# Side-chain replacements in a minibinder against Mediator subunit 18

A phenylalanine on a helix of cnidarian Mediator of RNA polymerase II transcription subunit 18 marks the site addressed by this 76-residue minibinder. Nothing here is measured in a laboratory: the structures and the effect assigned to each edit come from computation.

Target: MNQIKGRNQIQYILVGSVPTGNLKFLLHRLRGLCEEAALQDKYFEDHESVYVMKDSSNSSKNFHLRVRRSLIQSDAPHQLRYLGTSETGDKSRAASMRSCIEVDCTENIRAFLEHIGFQFDHETILRGYLFKKGRMKICVSRLHKIPEKGVFQNAMQMTDSYLVEVTLNTLVQQDSLCEDMKAFAEYLKPIVVLDKLDQKRL

Starting binder: MRVRIEDDDPAEAVLQLLRLLIEIIGRRMSVDDDRVEVILDLRSRDPSFRVVYDADDGELYVRDLDDGREKRVKIL

This is the structural model for those sequences.
Amino acid sequence: MNQIKGRNQIQYILVGSVPTGNLKFLLHRLRGLCEEAALQDKYFEDHESVYVMKDSSNSSKNFHLRVRRSLIQSDAPHQLRYLGTSETGDKSRAASMRSCIEVDCTENIRAFLEHIGFQFDHETILRGYLFKKGRMKICVSRLHKIPEKGVFQNAMQMTDSYLVEVTLNTLVQQDSLCEDMKAFAEYLKPIVVLDKLDQKRL
Amino acid sequence: MRVRIEDDDPAEAVLQLLRLLIEIIGRRMSVDDDRVEVILDLRSRDPSFRVVYDADDGELYVRDLDDGREKRVKIL
């Protein structure tokens, strides 16, 4: 039964990276720490396109929306995402915190965004694995750029490393959850070191 | 029913729209509401777009306010 197709949440996040040669050690560790399932069932391939609305009066206020869809689950809905600016200067919080809005949508969302004034910025293909531990999600992915808009067959691996993202979404701010995330991140050392988002994000 | 979203900051206007859409989808409009129109002012001078929820078919679509034409594109 489908009850909710959208969420307005706060997201706590830690990020890091691991070289491809260490991926198997990371995946092995995550299988031991996280909810049991075959590794094949955790695999995903997603397309993500980023749209920007530029503020003509102030270009530093550019506003980004992301459209994500599965390339392997053809019947899954598209998802529109807003990821807000992480709070600056709060050094006491062990993880970055940002606003996170996610809404299930159709493929027509792209035309809608262009209609209301957004411009296509770039797109990528993400391939990797999604693990779950309680309310935490652990996404291990490698990014592939798409040099020509819409020509997915020419996707090119961007780096020799995998991005590791540990996220926890809540309806209300609850900073004590950052300590749970930090404790989880310690179990991944020294394979990957997770840290807060860089303040110079785009 | 008609709702107007106005803000000097287009980003804030779009965020208000997204939050409102989540509330509409999550709660379903009552059978007494045939249609919900949201007027979105993304530009400081004039409303540009009208986002419409049609309770009869459960679709959300965009209506262009500038020339009065209605273009229906299901987005949610």

That phenylalanine, target F112, initially meets binder V51, V62 and I75, while the binder's first helix lies across target M53, F63, Y82 and I101. Each variant is built on, and compared with, the running best. Replacements always belong to the binder.

## A11W/R19L/F49W

Helix residues A11 and R19 touch target F63 and I101, respectively, and strand residue F49 rests on target H115 and I116. Replacing all three gives a predicted loss, with no reliable binding arrangement. Two tryptophans may crowd the interface, but the effects cannot be separated.

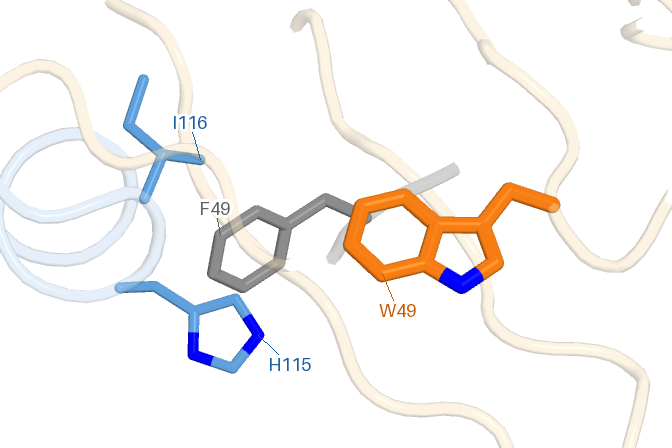
F49W, laid onto the earlier pose near target H115 and I116, with the old side chain gray, the new one orange and target residues blue. In every panel, a dashed line is a polar contact in that particular model; the description keeps to bonds found in a majority of the models.

## A11F

Here only the alanine against target F63 changes. The replacement is predicted to be damaging and leaves the binder's placement uncertain. In this pose there may be too little room for a ring.

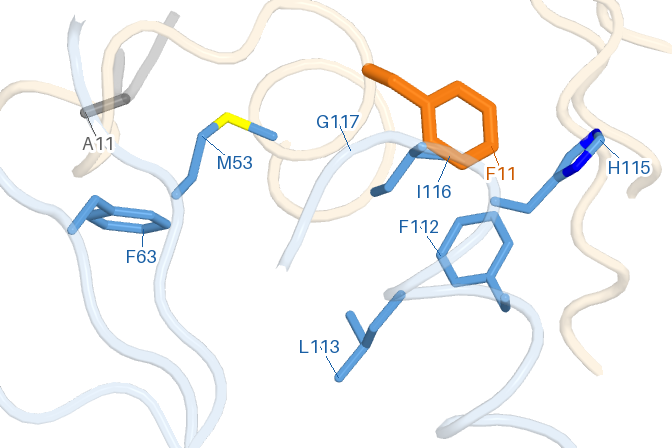
A11F, laid onto the earlier pose near target M53, F63 and I116.

## L18R

Helix residue L18 grazes target L65, L80 and I101. Arginine brings a predicted loss, and no dependable pose emerges. These aliphatic neighbors probably offer a charged group nothing in return for shedding its water.

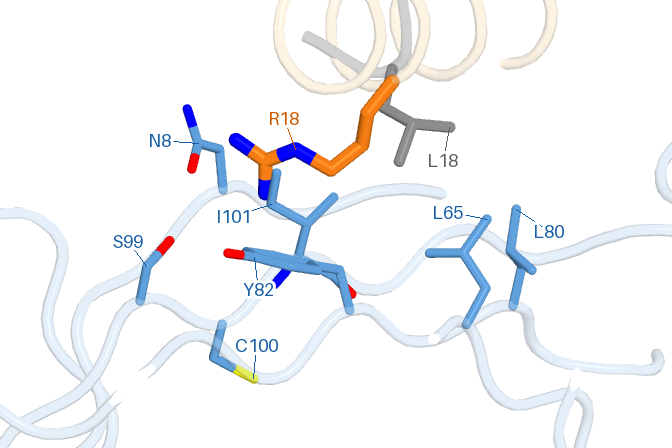
L18R, laid onto the earlier pose near target L65, L80 and I101.

## L15M/I75V

L15 in the helix meets target F63 and Y82; strand residue I75 touches target F112 and shares a backbone hydrogen bond with T106. The pair is predicted to be damaging, and docking becomes uncertain. Both replacements remain hydrophobic, so a poorer fit of shape may be responsible.

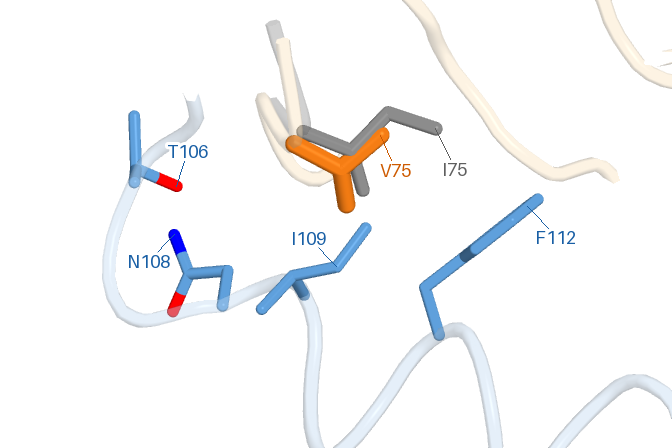
I75V beside target T106, N108, I109 and F112.

## L17K/I75V

The same shortening of I75 accompanies a lysine at helix residue L17, which only brushes target F112. A predicted loss follows, without a trustworthy pose. Less cover for F112 and a charge near it are both plausible causes; neither replacement is tested alone.

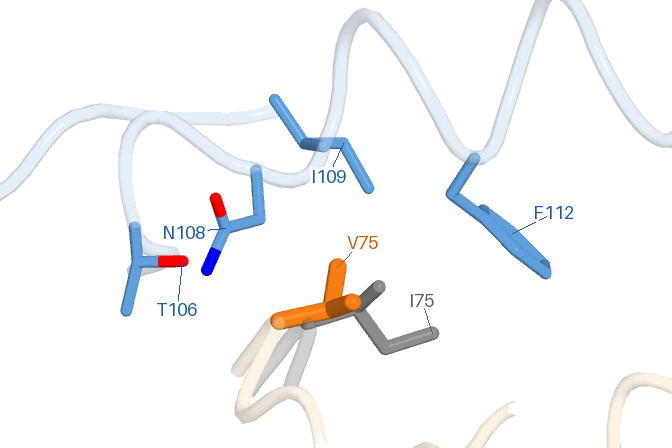
I75V, from the L17K/I75V variant, near target T106 and F112.

## V14L

V14 points from the helix toward target F63 and F118. Leucine yields a predicted gain and is carried forward. L14 trades F63 for I116 while keeping F118, and binder A11 and Y53 gain contacts with target M53 and I4, respectively. The longer side chain probably fills this hydrophobic hollow better.

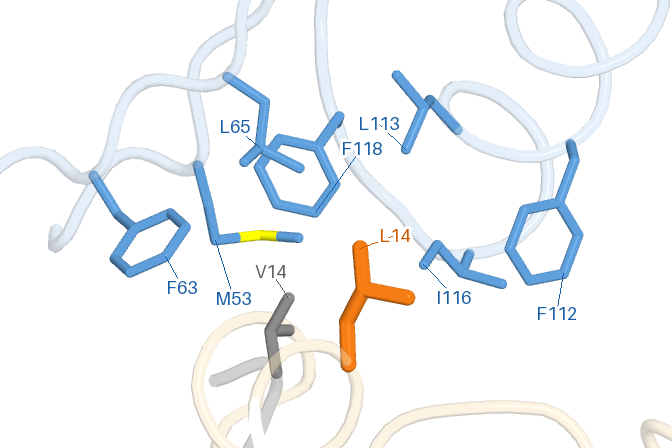
V14L among target F63, I116 and F118.

## A11F/R43P

A11 now touches target M53 and F63, whereas loop residue R43 has no consistent partner. This variant shows a large predicted loss and cannot be placed reliably. Crowding at position 11 would fit the earlier result, though proline may also distort the loop.

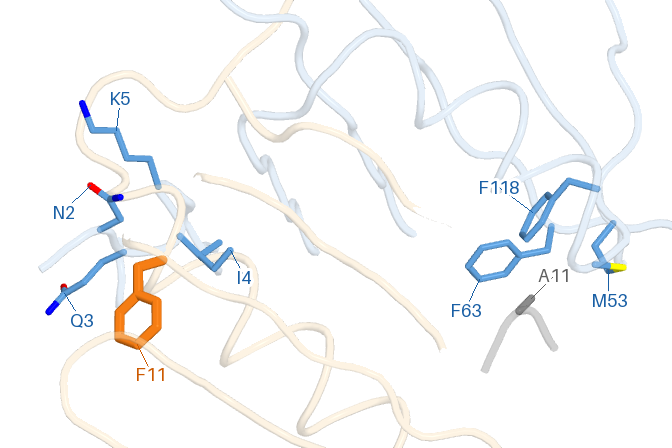
A11F, from the A11F/R43P variant, laid onto the earlier pose near target M53 and F63.

## A11F/K74E

A11F, facing the same target pair, is combined with a charge reversal at strand residue K74, which lies against target T106 and hydrogen-bonds through its backbone to T106 and N108. The combination is predicted to be severely damaging. No credible pose remains, and the ring and the charge could each contribute.

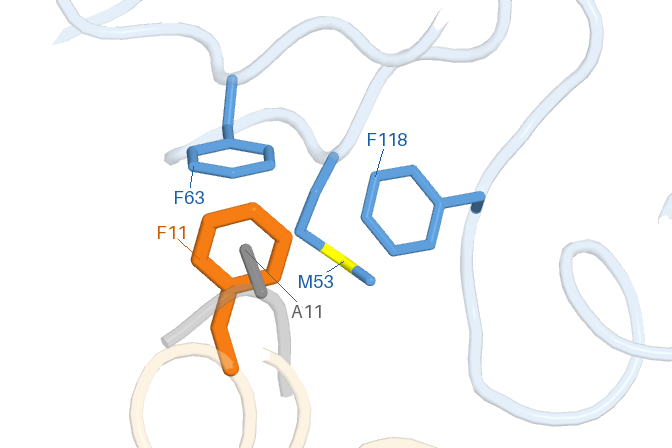
A11F, from the A11F/K74E variant, laid onto the earlier pose near target M53, F63 and F118.

## L14V/I75E

L14 contacts target I116 and F118, while I75 contacts target N108 and F112 and pairs with the T106 backbone. The predicted loss is large, and the pose is unresolved. Reverting L14 alone would merely restore the starting binder, so glutamate probably adds its own penalty by putting a charge against F112.

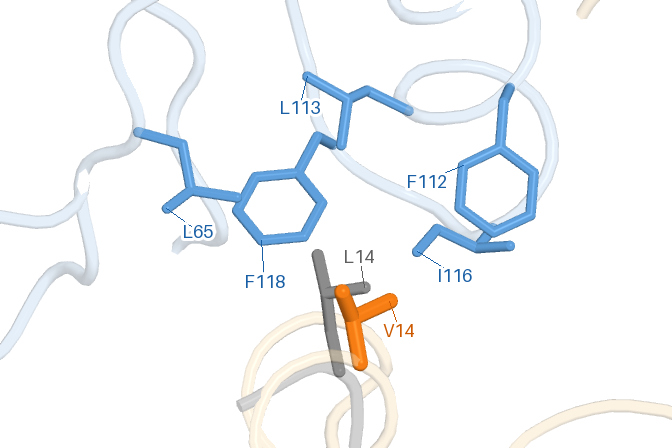
L14V, laid onto the earlier pose near target I116 and F118.

## I25Q/V51F/K71E

Strand residue V51 touches target F112; I25 in the helix and K71 in a strand make no lasting contact. Together the replacements produce a large predicted gain and enter the running best.

The pose shifts. Binder Q25 reaches target K5, F51 spans F112 and I116, and E71 lies against F112 and H115. Binder L60 and V62 also gain target F112 and I116, respectively, although A11, L18 and Y53 each lose a contact. Fuller coverage of the target helix is a likely explanation, but no single replacement can be credited.

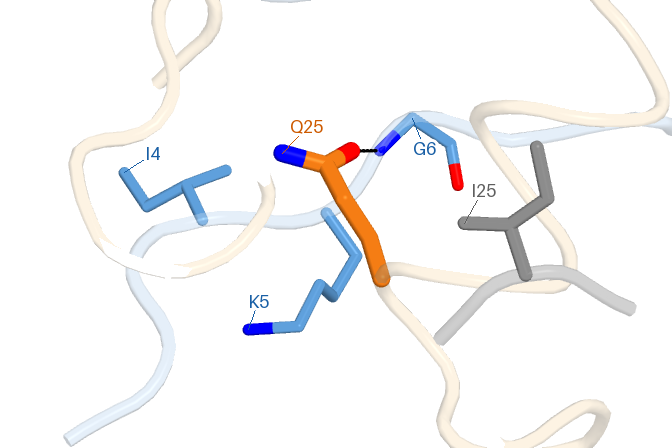
I25Q near target I4, K5 and G6, with the old binder laid onto the new pose.

## R69M/L76I

Strand residue R69 leans on target H115 and hydrogen-bonds to it through its backbone. Terminal L76 touches target D104, C105 and T106 and pairs with the D104 backbone. Changing both is predicted to be damaging. The hydrogen bonds survive, but M69 no longer lies against H115 and I76 loses T106, suggesting that side-chain fit matters alongside backbone bonding.

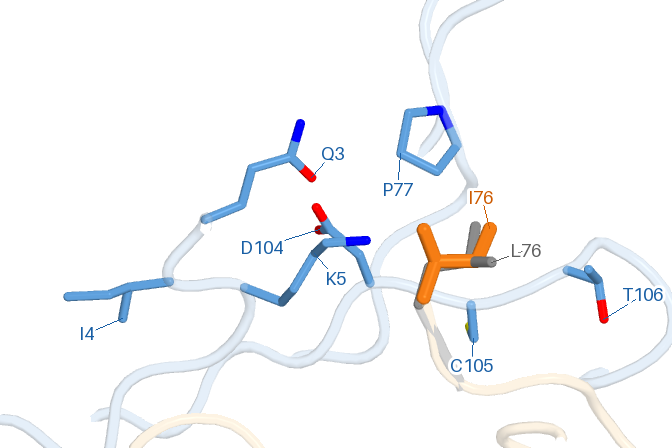
L76I beside target D104, C105 and T106.

## L15N

L15 still lies against target F63 and Y82. With asparagine, the result is a predicted loss. N15 holds no steady contact, and binder R19 loses target N8. A short polar amide is probably a poor substitute for leucine against two aromatic rings.

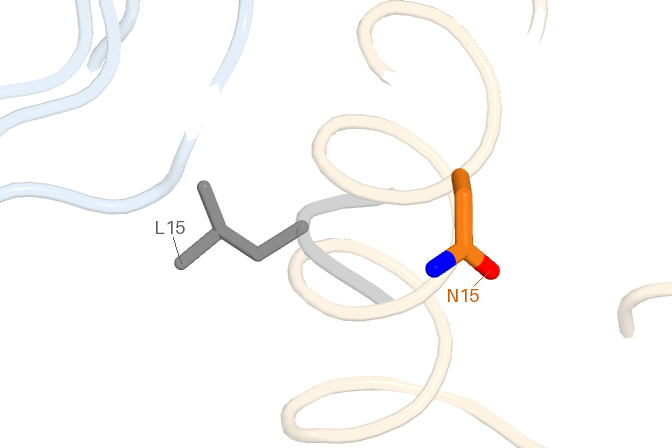
L15N, with the old binder laid onto the new pose and no target residue close enough to draw.

## F51R/E70I

F51 covers target F112 and I116, and strand residue E70 only skims target H115. A large predicted loss results, with no well-defined pose. Arginine in the hydrophobic cluster is the likelier cause, although E70I is not tested separately.

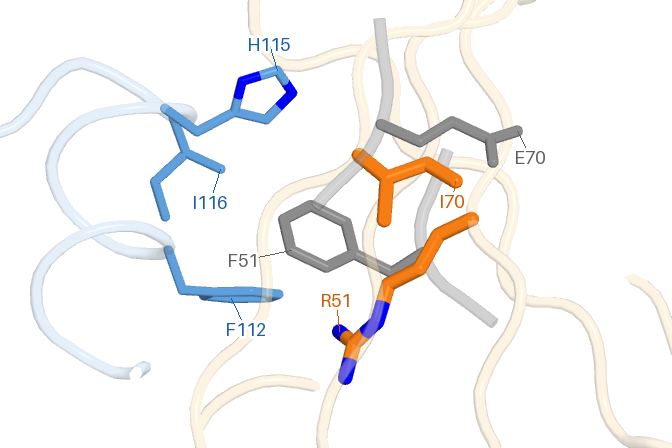
F51R and E70I, laid onto the earlier pose near target F112, H115 and I116.

## A11F/I22A

In the helix, A11 touches target F63, and I22 touches target G6, R7 and V103. The pair is predicted to be advantageous and becomes part of the running best.

The binder adopts a different pose, in which neither F11 nor A22 contacts the target steadily. Binder L20, L21 and I24 now lie against target F63. The ring may disfavor the old arrangement while the smaller residue eases the new one, but local contacts do not explain the gain or apportion it.

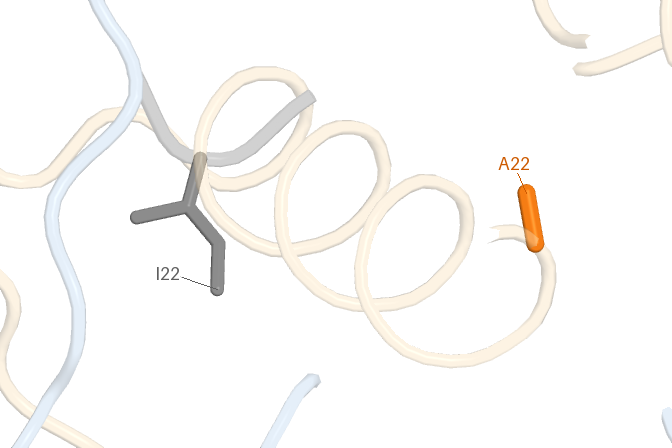
I22A, with the old binder laid onto the new pose and no target residue close enough to draw.

## L42F

Loop residue L42 sits against target M53 and I116. Phenylalanine leads to a predicted loss. F42 loses M53 and only grazes I116, so a flat ring seems to fit this spot less well than branched leucine.

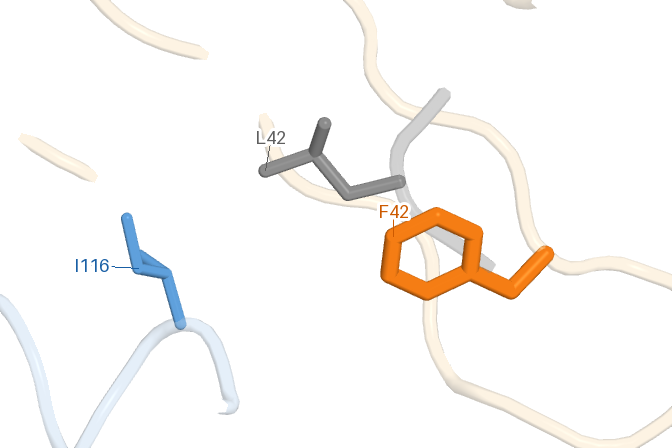
L42F near target I116, with the old binder laid onto the new pose.

## Q25A

Q25 now rests on target M53 and hydrogen-bonds to the backbones of M53 and K61. Truncation to alanine is predicted to be damaging. A25 has no stable partner, the pose shifts, and binder L21 and I24 lose target M53 and K61, respectively. The glutamine amide probably anchors this end of the helix.

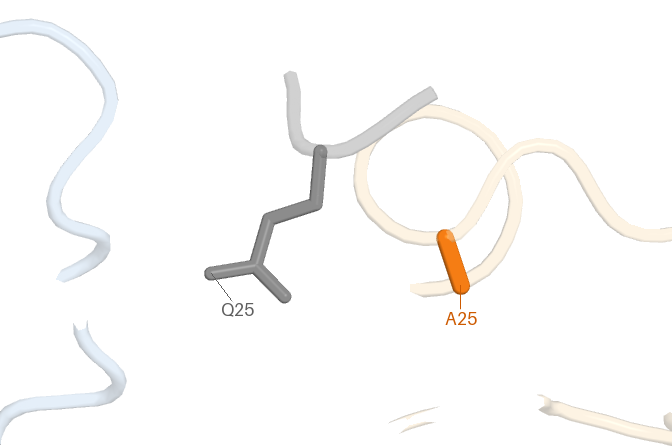
Q25A, with the old binder laid onto the new pose and no target residue close enough to draw.

## S44M/R45I

Neither of the loop residues S44 and R45 touches the target consistently. Making both hydrophobic causes a large predicted loss. M44 just reaches target D55, I45 finds no partner, and the pose shifts. Binder Q16 loses its hydrogen bond to the target R7 backbone, while L21 and I24 lose target M53 and K61. The effect is probably indirect, perhaps through altered loop shape.

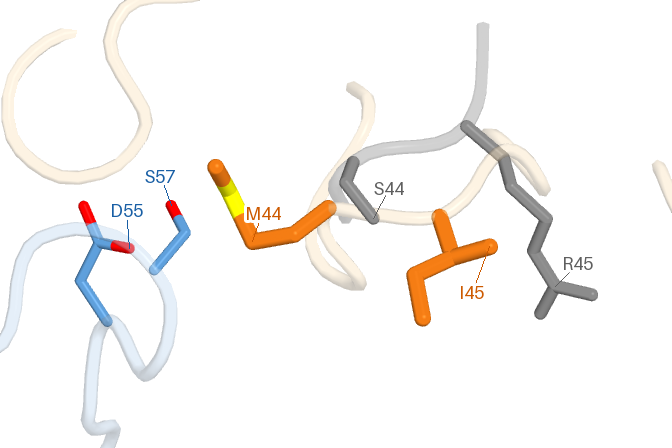
S44M and R45I near target D55 and S57.

## The resulting design

The overall best carries A11F/V14L/I22A/I25Q/V51F/K71E. It shows a large predicted gain over the start, and its interface is modelled with confidence.

Final binder: MRVRIEDDDPFEALLQLLRLLAEIQGRRMSVDDDRVEVILDLRSRDPSFRFVYDADDGELYVRDLDDGREERVKIL

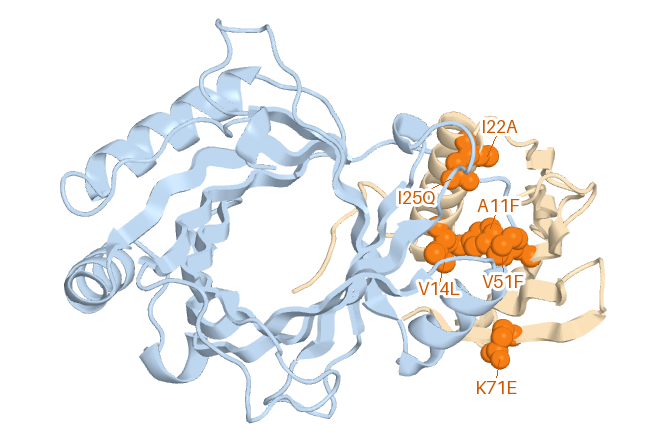
The whole final complex, with the target pale blue, the binder pale orange and side chains that differ from the start as orange spheres.

## What the target wants from a binder

The predictions favor hydrophobic cover for target F112 and I116, centered on an aromatic at binder position 51 and supported by F49, L60, V62 and V73. Binder R69 and E71 border this cluster at target H115. A second patch, target M53, F63, Y82 and F118, takes aliphatic side chains from binder L20, L21 and I24, with leucine preferred to phenylalanine at nearby position 42. Binder L14 and L17 extend the cover to target V103 and L80.

Polar contacts are favored at the edges: the glutamines at binder positions 16 and 25 bond to the target backbone, and the backbone of K74 and L76 pairs with target T106 and D104.

The predictions argue against charged or short polar groups facing the hydrophobic patches, removal of the Q25 amide, and a hydrophobic pair at loop positions 44 and 45. Tolerance of bulk appears to depend on the pose: a large ring at position 11 accompanies a gain only when it ends up without steady target contact.